The target was a YqcC-like domain-containing protein from Vibrio.

Target sequence: MVPYLPISSRFFFMSKYYQLNQSLNELEQCLKMLQLWQDRPPSVQDLSSQQPFAVDTLLPEQWLQWIFIPQMRQRMLTATVPSGFAMTPYFIEAWQDNPGYQPVIATLIKIEEHCRGA

Starting nanobody, numbered sequentially along its chain: EVQLVESGGGLVQAGGSLRLSCAASGFTYRIISMDWYRQAPGKQRVVVASIIIRDIITYSNSVKGRFTISRDNAKNTVYLQMNSLKPEDTAVYYCAADEYVTPDEIKTYWGQGTQVTVSS

This is the structural model for those sequences.
């Protein structure tokens, strides 16, 4: 196992994932601007949900902040970012009564596009 | 410490099927992602299929439509059903899993691997 990459290798991976990294930062900023970003984490029990998207314990924005963004950032560091996934249908359905959240959905589409061939 | 145990590898004729299993045990927190990788002789280890963040399923292009990843959440076990096997699928198959400790600490563990050999 290679727990730490050399500095030059980390710079290479950051260049490879530059657009993905920018889109994850944009997602964080969208959530903050919409007052959806929380200062305190959900409980350990809520974070441990076995349901898809933690629908039984987390709001969609909580899943993004506390589960999705951390997992994606960790996978960029280890060069194991998944490819060919689609998550936006869940958010489109969950937020169909919240048109003000469309900027978040647009950012999620960008993230999916940056992961299409990754 | 987390242990991942792969099983189900072996020798099979082209066009045949195999089902791999990977059972996770010894974790303190929750396993949120499980992946299958493979490494053919002389090549880099590459991802084959993933269940990410419990429910996002992805496949490499080379196995789409032939391989299916699934998970038994009660057993913390991931499966890889491999159909229509080709000699090009010959590799050591590795299971990997991510343990979510905190939002800032996600730990990745690897199994020892199981050999899959597809004869023509």
């Amino acid at each position: 196992m290679v727990p730490y990459l050399p500095i030059s290798s980390r710079f290479f991976f950051m260049s490879k994932y530059y657009q993905l990294n920018q889109s994850l930062n944009e997602l964080e900023q969208c959530l903050k601007m919409l007052q959806l970003w929380q200062d305190r984490p959900p409980s350990v029990q809520d974070l441990s949900s076995q349901q898809p998207f933690a629908v039984d314990t987390l709001l969609p924005e909580q899943w993004l902040q506390w589960i999705f963004i951390p997992q994606m950032r960790q996978r960029m560091l280890t060069a194991t970012v998944p490819s060919g996934f689609a998550m936006t249908p869940y958010f489109i359905e969950a937020w169909q009564d919240n048109p003000g959240y469309q900027p978040v959905i647009a950012t999620l589409i960008k993230i999916e596009e940056h992961c299409r061939g990754a | 410490e987390v242990q991942l145990v792969e099983s189900g590898g072996g020798l099979v004729q082209a066009g045949g099927s195999l089902r791999l299993s990977c059972a996770a045990s010894g974790f303190t927190y929750r396993i949120i992602s499980m992946d299958w990788y493979r490494q053919a002789p002389g090549k880099q280890r590459v991802v084959v299929a993933s269940i990410i963040i419990r429910d996002i399923i992805t496949y490499s292009n080379s196995v789409k439509g032939r391989f299916t990843i699934s998970r038994d959440n009660a057993k913390n076990t991931v499966y890889l059903q491999m159909n229509s096997l080709k000699p090009e699928d010959t590799a050591v198959y590795y299971c990997a899993a991510d343990e979510y400790v905190t939002p800032d600490e996600i730990k990745t563990y690897w199994g020892q691997g199981t050999q899959v050999t597809v004869s023509s």

Every structure and binding effect described here was computed, and none was measured.

## Variant 1

I52F and D55G, both in CDR2, were predicted to impair binding severely, so the starting design remained the incumbent. I52 had rested against target P82, and D55 against target P52. The variant could not be placed reliably, leaving it open whether the bulkier ring or the more flexible glycine was responsible.

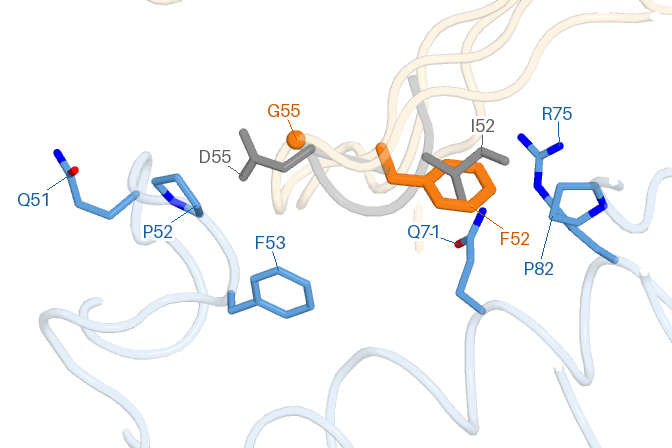
I52F and D55G are overlaid on the incumbent's pose near target P52 and P82, with old side chains gray, new ones orange and target residues blue. Only one of the repeated predictions is pictured each time, with dashes for its possible hydrogen bonds; some don't hold up in repeat predictions, and the text doesn't count them.

## Variant 2

The CDR1 pair Y29F and R30N underperformed badly in silico. Y29 had made no consistent contact, while R30 had leaned on target S48. No dependable pose emerged, and those sparse original contacts did not explain so large a loss.

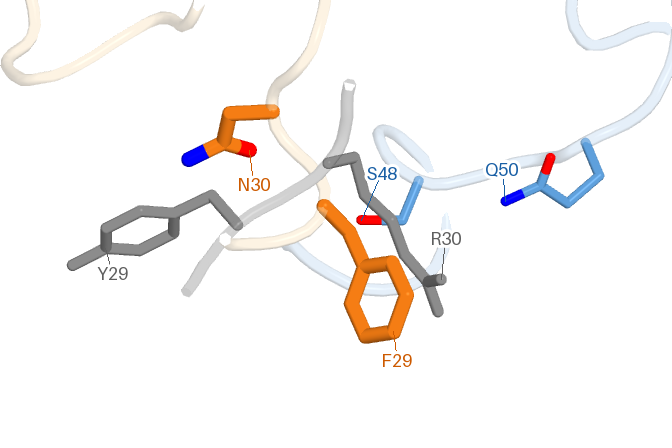
R30N and Y29F are laid onto the incumbent's pose beside target S48 and Q50.

## Variant 3

With R30N in CDR1 and Y100I in CDR3, predicted affinity was lower. N30 hydrogen-bonded to the backbone of target S48 and touched Q50. Binder position 100 exchanged a hydrogen bond to the target's W66 backbone for packing against L47. Elsewhere, binder V47 and I56 gained contacts while T58 and P103 lost some, so no single cause stood out.

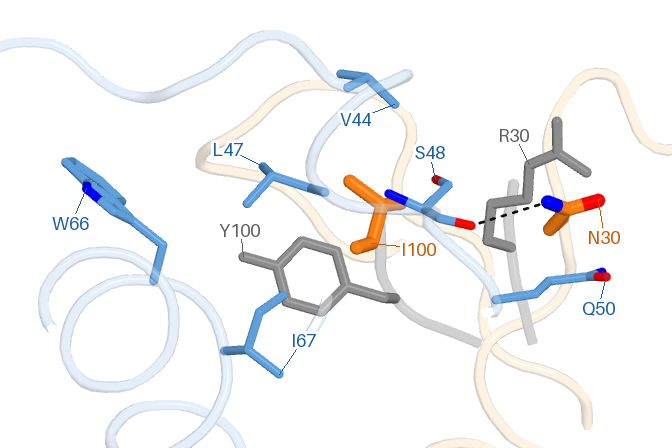
R30N and Y100I appear with target L47, S48, Q50 and W66.

## Variant 4

The modelled interface deteriorated sharply with I53Y in CDR2 and I106S in CDR3. I53 had nestled among target W63, I67, F68 and Q71, and I106 had lain against target P70, Q71 and Q74. The new pose was uncertain, but tyrosine may have crowded a largely hydrophobic patch, while serine offered little surface for packing.

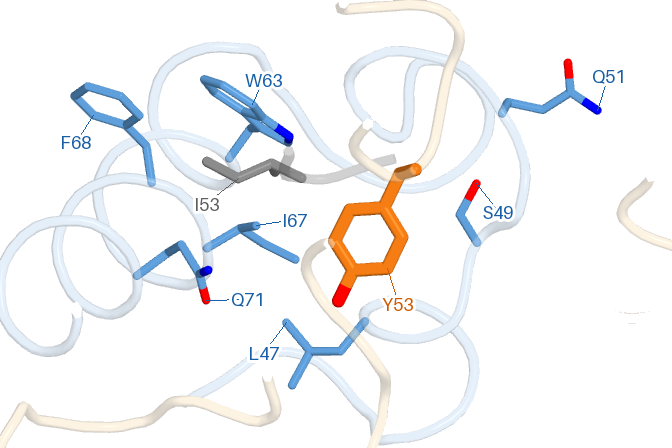
I53Y is superimposed on the incumbent's pose among target W63, I67, F68 and Q71.

## Variant 5

A nanobody carrying R54D and D98S was predicted to bind far more weakly. In CDR2, R54 had hydrogen-bonded to target Q50 and the S49 backbone. In CDR3, D98 had formed a hydrogen bond with target Q71 and a salt bridge with R75. No clear binding mode remained. A short, acidic side chain at 54 probably could not replace arginine's reach and hydrogen-bond donors, though its effect was not isolated.

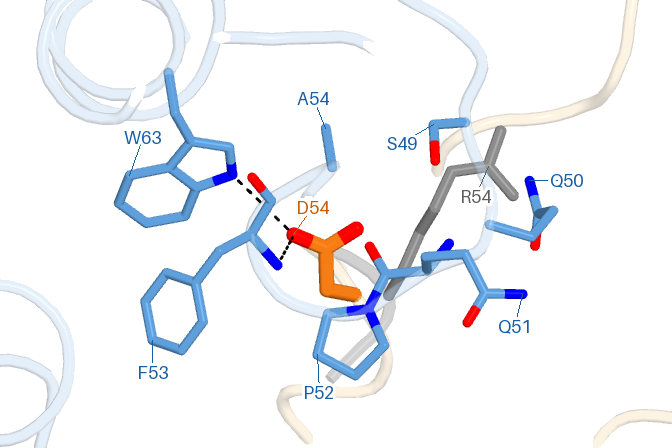
R54D is shown with target S49, Q50 and their neighbours.

## Variant 6

D35T in CDR1 with T108V in CDR3 gave much lower predicted affinity. D35 had formed a salt bridge with target R75, whereas T108 had only grazed target Q74. Losing the charge pair seemed the likelier cause, although there was no trustworthy pose to confirm it.

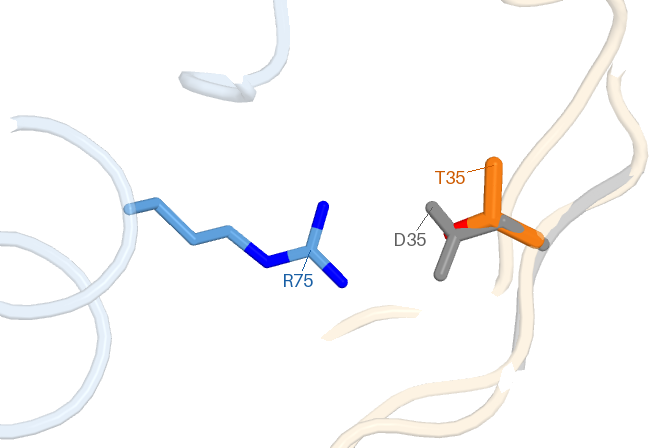
D35T is mapped onto the incumbent's pose next to target R75.

## Variant 7

Combining R30S with D98Y was predicted to impair binding greatly. The mutations removed the arginine that had touched target S48 and the carboxylate that had engaged target Q71 and R75. The complex was modelled too uncertainly to assign new contacts, but tyrosine may have been too large for position 98.

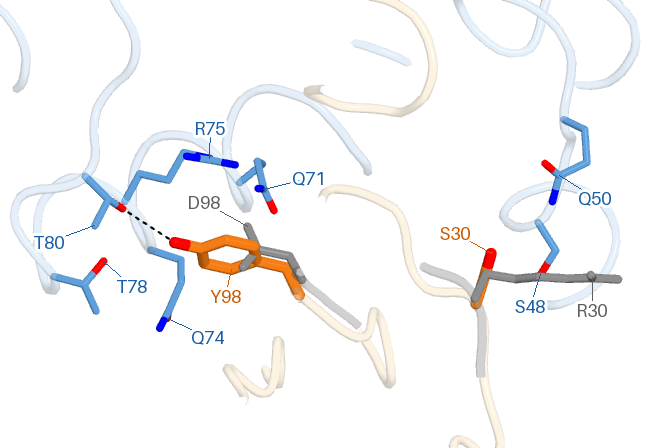
D98Y and R30S are drawn with target S48, Q71 and R75.

## Variant 8

S33H and D35E, both in CDR1, underperformed by a wide margin in silico. S33 had hydrogen-bonded to target Q71, close to the bridge between binder D35 and target R75. Glutamate preserved the charge, yet the variant found no convincing placement. Both side chains had grown, which suggested limited room against this target helix.

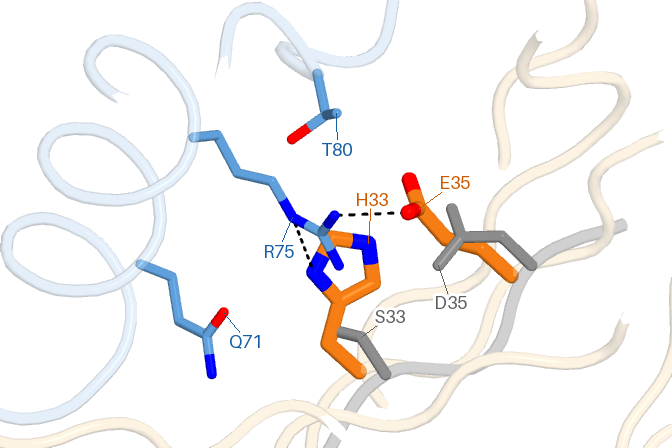
S33H and D35E appear beside target Q71, R75 and T80.

## Variant 9

The modelled interface deteriorated with D55P and D98E. The original aspartates had met the target at P52 and at Q71 and R75, respectively, and their replacements could not be located with confidence. Proline may have constrained CDR2 awkwardly, or glutamate may have carried its charge too far out.

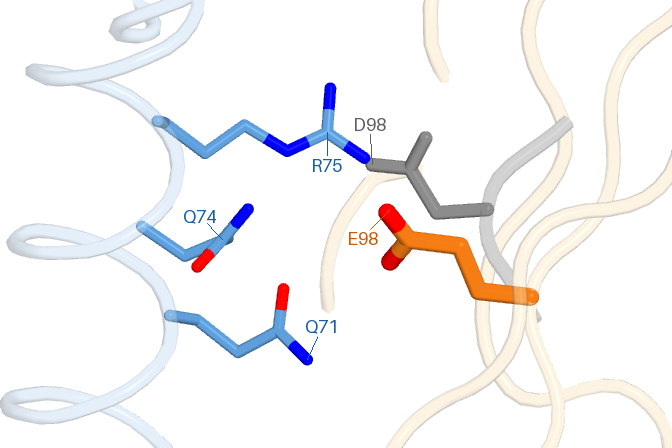
D98E is shown alongside target Q71, Q74 and R75.

## Variant 10

Predicted affinity fell steeply with the CDR2 mutations I52V and T58I. Both original residues had touched target P82, and T58 had also reached target S83 and F85. Valine shortened one side chain, and isoleucine enlarged the other while removing its hydroxyl. Either might have spoiled the fit to this loop, but the pose was unresolved.

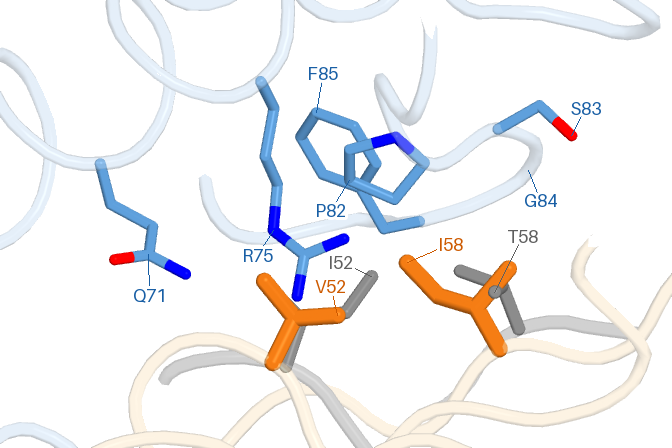
T58I and I52V are drawn near target P82, S83 and F85.

## Variant 11

With I53E and T58Q, the nanobody was expected to bind much more weakly. A charge replaced the isoleucine facing target W63, I67 and F68, and a longer polar side chain replaced the threonine beside target P82. No reliable structure resulted, though the cost of stripping water from a carboxylate offered a plausible explanation.

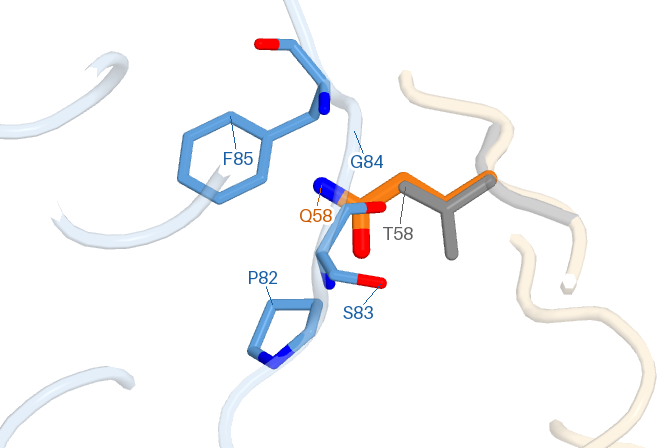
T58Q is overlaid on the incumbent's pose by target P82, S83, G84 and F85.

## Variant 12

I32F in CDR1 and Y100L in CDR3 heavily underperformed the incumbent in silico. I32 had just brushed target Q71, and Y100 had hydrogen-bonded to the target's W66 backbone. The added ring might have disturbed CDR1, but without a credible pose the contacts could not settle the cause.

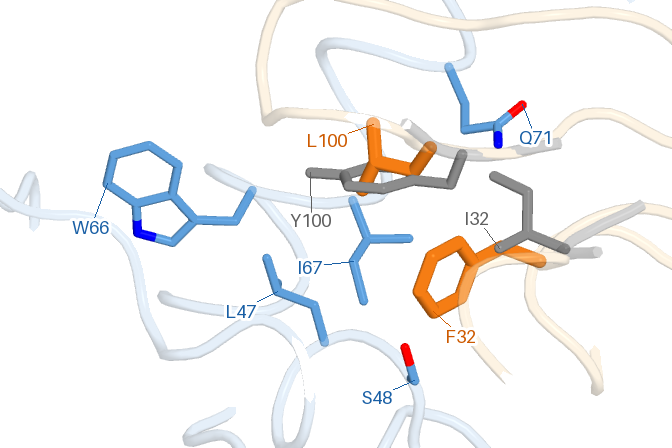
I32F and Y100L appear with target L47, W66, I67 and Q71.

## Variant 13

D55V with D98Q was predicted to bind far more tightly, and both mutations were carried forward in a new incumbent. Where D55 had touched only target P52, V55 also reached target F53 and W63. Q98 gave up the salt bridge but hydrogen-bonded to both target Q71 and R75. Binder I52 and I56 gained contacts with target Q71 and P82, respectively, while binder T58 lost its packing against target S83 and F85.

Valine plausibly suited the aromatic surface better than a charged group did, and glutamine kept the polar partners engaged. Neither mutation was tested alone, so neither could take sole credit.

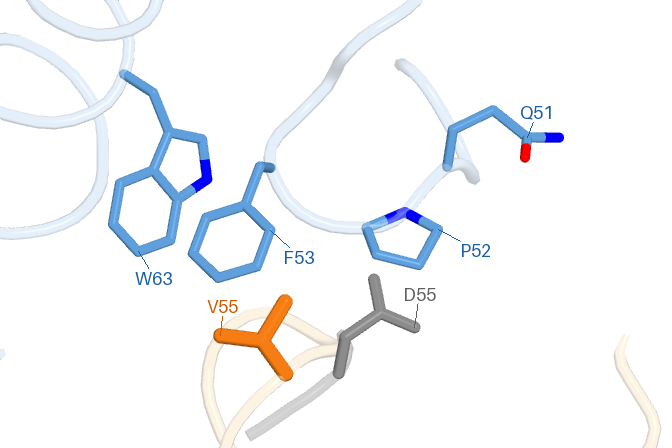
D55V is shown with target Q51, P52, F53 and W63.

## Variant 14

Adding Q98L and Y100F to the new incumbent made the modelled interface deteriorate drastically. Q98 had hydrogen-bonded to target Q71 and R75, while Y100 had lain against target L47 and W66 and bonded to the latter's backbone. The variant's placement was doubtful. Leucine may have been a poor neighbour for the polar target residues, though the tyrosine hydroxyl disappeared at the same time.

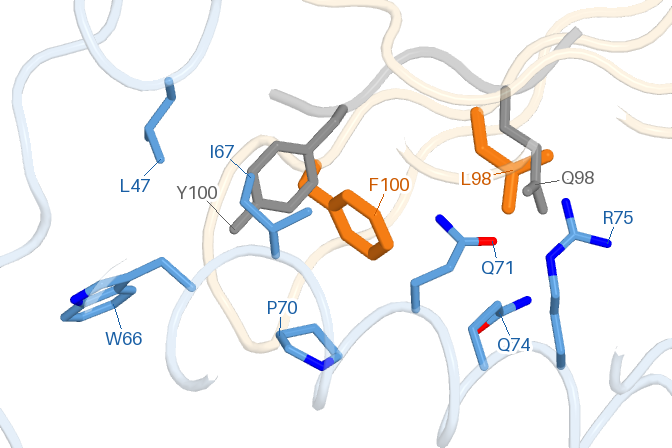
Y100F and Q98L are drawn with target L47, W66, Q71 and R75.

## Variant 15

S50R and I52F, both in CDR2, left predicted affinity far lower. S50 had only skimmed target R75, and I52 had fitted among target Q71, R75 and P82. No firm pose was found. Arginine may have brought two positive charges together, and a second loss involving I52F hinted that the ring was too bulky.

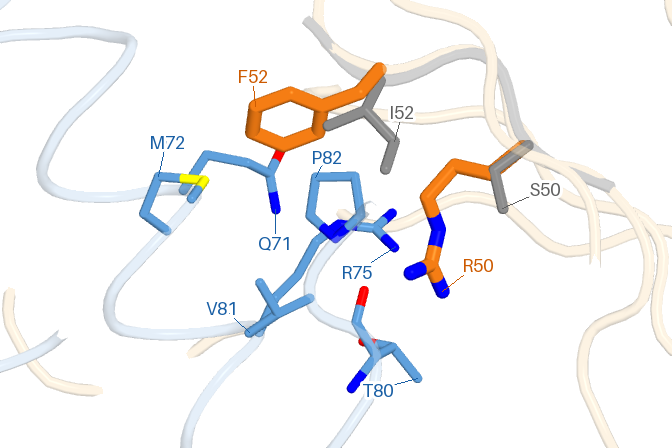
I52F and S50R are laid onto the incumbent's pose near target Q71, R75 and P82.

## Variant 16

The CDR3 mutations Q98Y and I106Y were predicted to weaken binding substantially. They replaced the glutamine bonded to target Q71 and R75 and the isoleucine resting on target Q74. Two large rings may have been more than this helix face could accommodate, although the model gave no dependable arrangement to inspect.

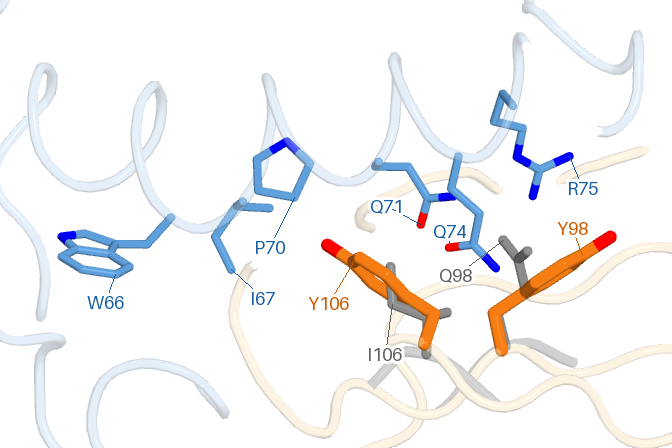
Q98Y and I106Y appear beside target P70, Q71, Q74 and R75.

## Variant 17

I53E with V55A underperformed severely in silico. E53 touched and hydrogen-bonded to target W63, but lost isoleucine's contacts with target I67, F68 and Q71. A55 retained target P52 and no longer reached F53 or W63. Contacts also shifted elsewhere, with target R75 hydrogen-bonding to binder S33 instead of Q98. The new polar bonds apparently did not make up for the hydrophobic packing lost across the two positions.

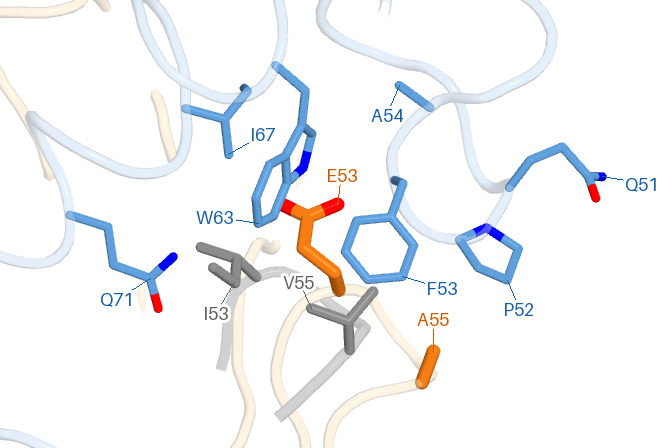
I53E and V55A are shown among target P52, F53, W63 and I67.

## Variant 18

Q98T and Y100I were predicted to improve binding, and both were kept as this variant became the incumbent. T98 made only glancing contact with target Q71 and R75, to which glutamine had hydrogen-bonded. I100 left tyrosine's partners, target L47 and W66, and settled against target I67 and P70. Binder I32 also gained contact with target I67.

Added nonpolar packing may have outweighed the lost hydrogen bonds. Y100I had been part of a loss in variant 3, where it touched target L47 instead, so its value seemed to depend on the mutations around it.

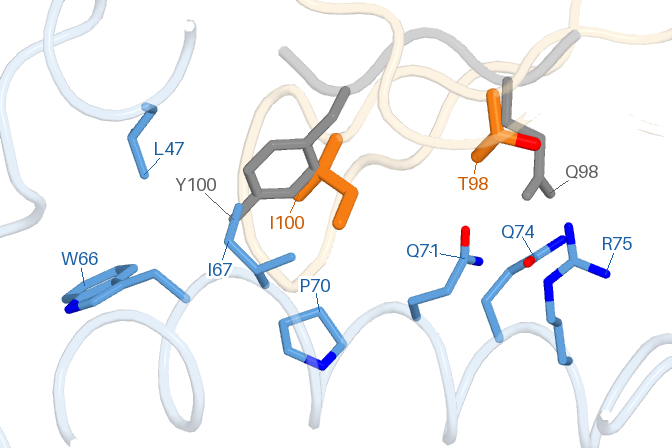
Y100I and Q98T are drawn with target I67, P70, Q71 and R75.

## Variant 19

With S33Y and R54P, the modelled interface deteriorated greatly. S33 had hydrogen-bonded to target Q71, and R54 to target Q50 and the S49 backbone. The variant could not be positioned with any certainty. Tyrosine probably needed more room than serine, while proline lacked arginine's donors and may have bent CDR2.

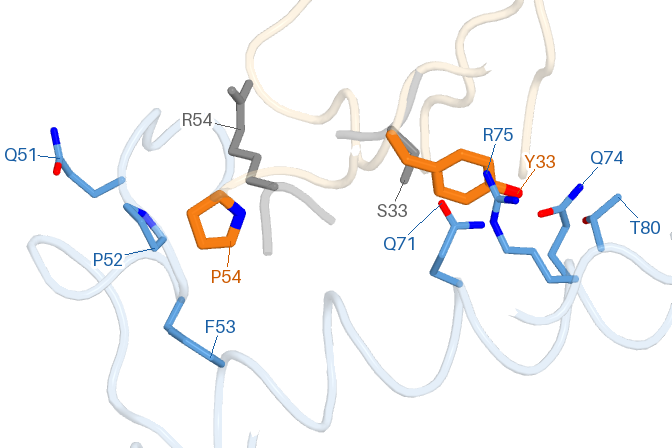
R54P and S33Y are superimposed on the incumbent's pose near target Q51, P52, Q71 and R75.

## What the predictions favored

The best design was variant 18, which differed from the start by D55V, D98T and Y100I. It was predicted to bind far more tightly than the starting nanobody, and its interface was modelled with confidence.

Final sequence: EVQLVESGGGLVQAGGSLRLSCAASGFTYRIISMDWYRQAPGKQRVVVASIIIRVIITYSNSVKGRFTISRDNAKNTVYLQMNSLKPEDTAVYYCAATEIVTPDEIKTYWGQGTQVTVSS

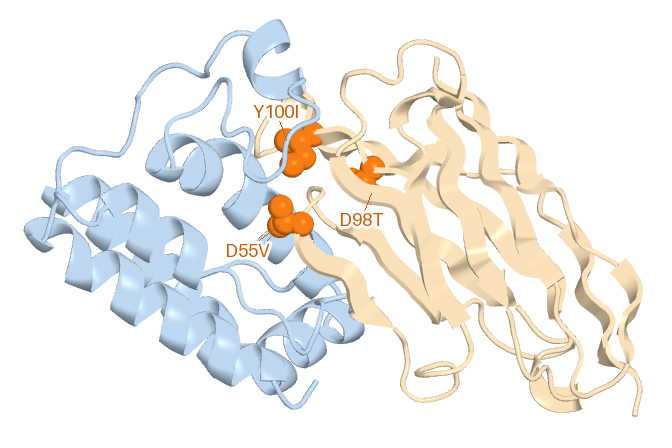
The whole final complex is shown with the target pale blue, the binder pale orange and the side chains changed from the start as orange spheres.

The predictions favored branched aliphatic side chains against the target's nonpolar surfaces. In CDR2, I53 covered target W63, I67 and F68, and V55 extended that patch to target P52 and F53. Binder I52, I56 and T58 gathered around target P82, with T58 also hydrogen-bonding to the target's S83 backbone and framework V47 touching target T80. Along the target helix, binder I32, I100, P103 and I106 together covered W66, I67, P70 and Q74.

Around this packing, the favored design kept three polar anchors: a small hydroxyl at binder 33 for target Q71, a short acid at 35 for target R75, and an arginine at 54 for target S49 and Q50. Binder position 98 did not need a charge, since neutral, polar glutamine and threonine each appeared in an improved design.

Because the mutations all came in pairs, the warnings about individual positions remained inferences. The predictions disfavored variants that put a charge at binder 53, shrank V55, replaced R54 or D35, or introduced aromatic rings at 32, 33, 52, 53, 98 or 106.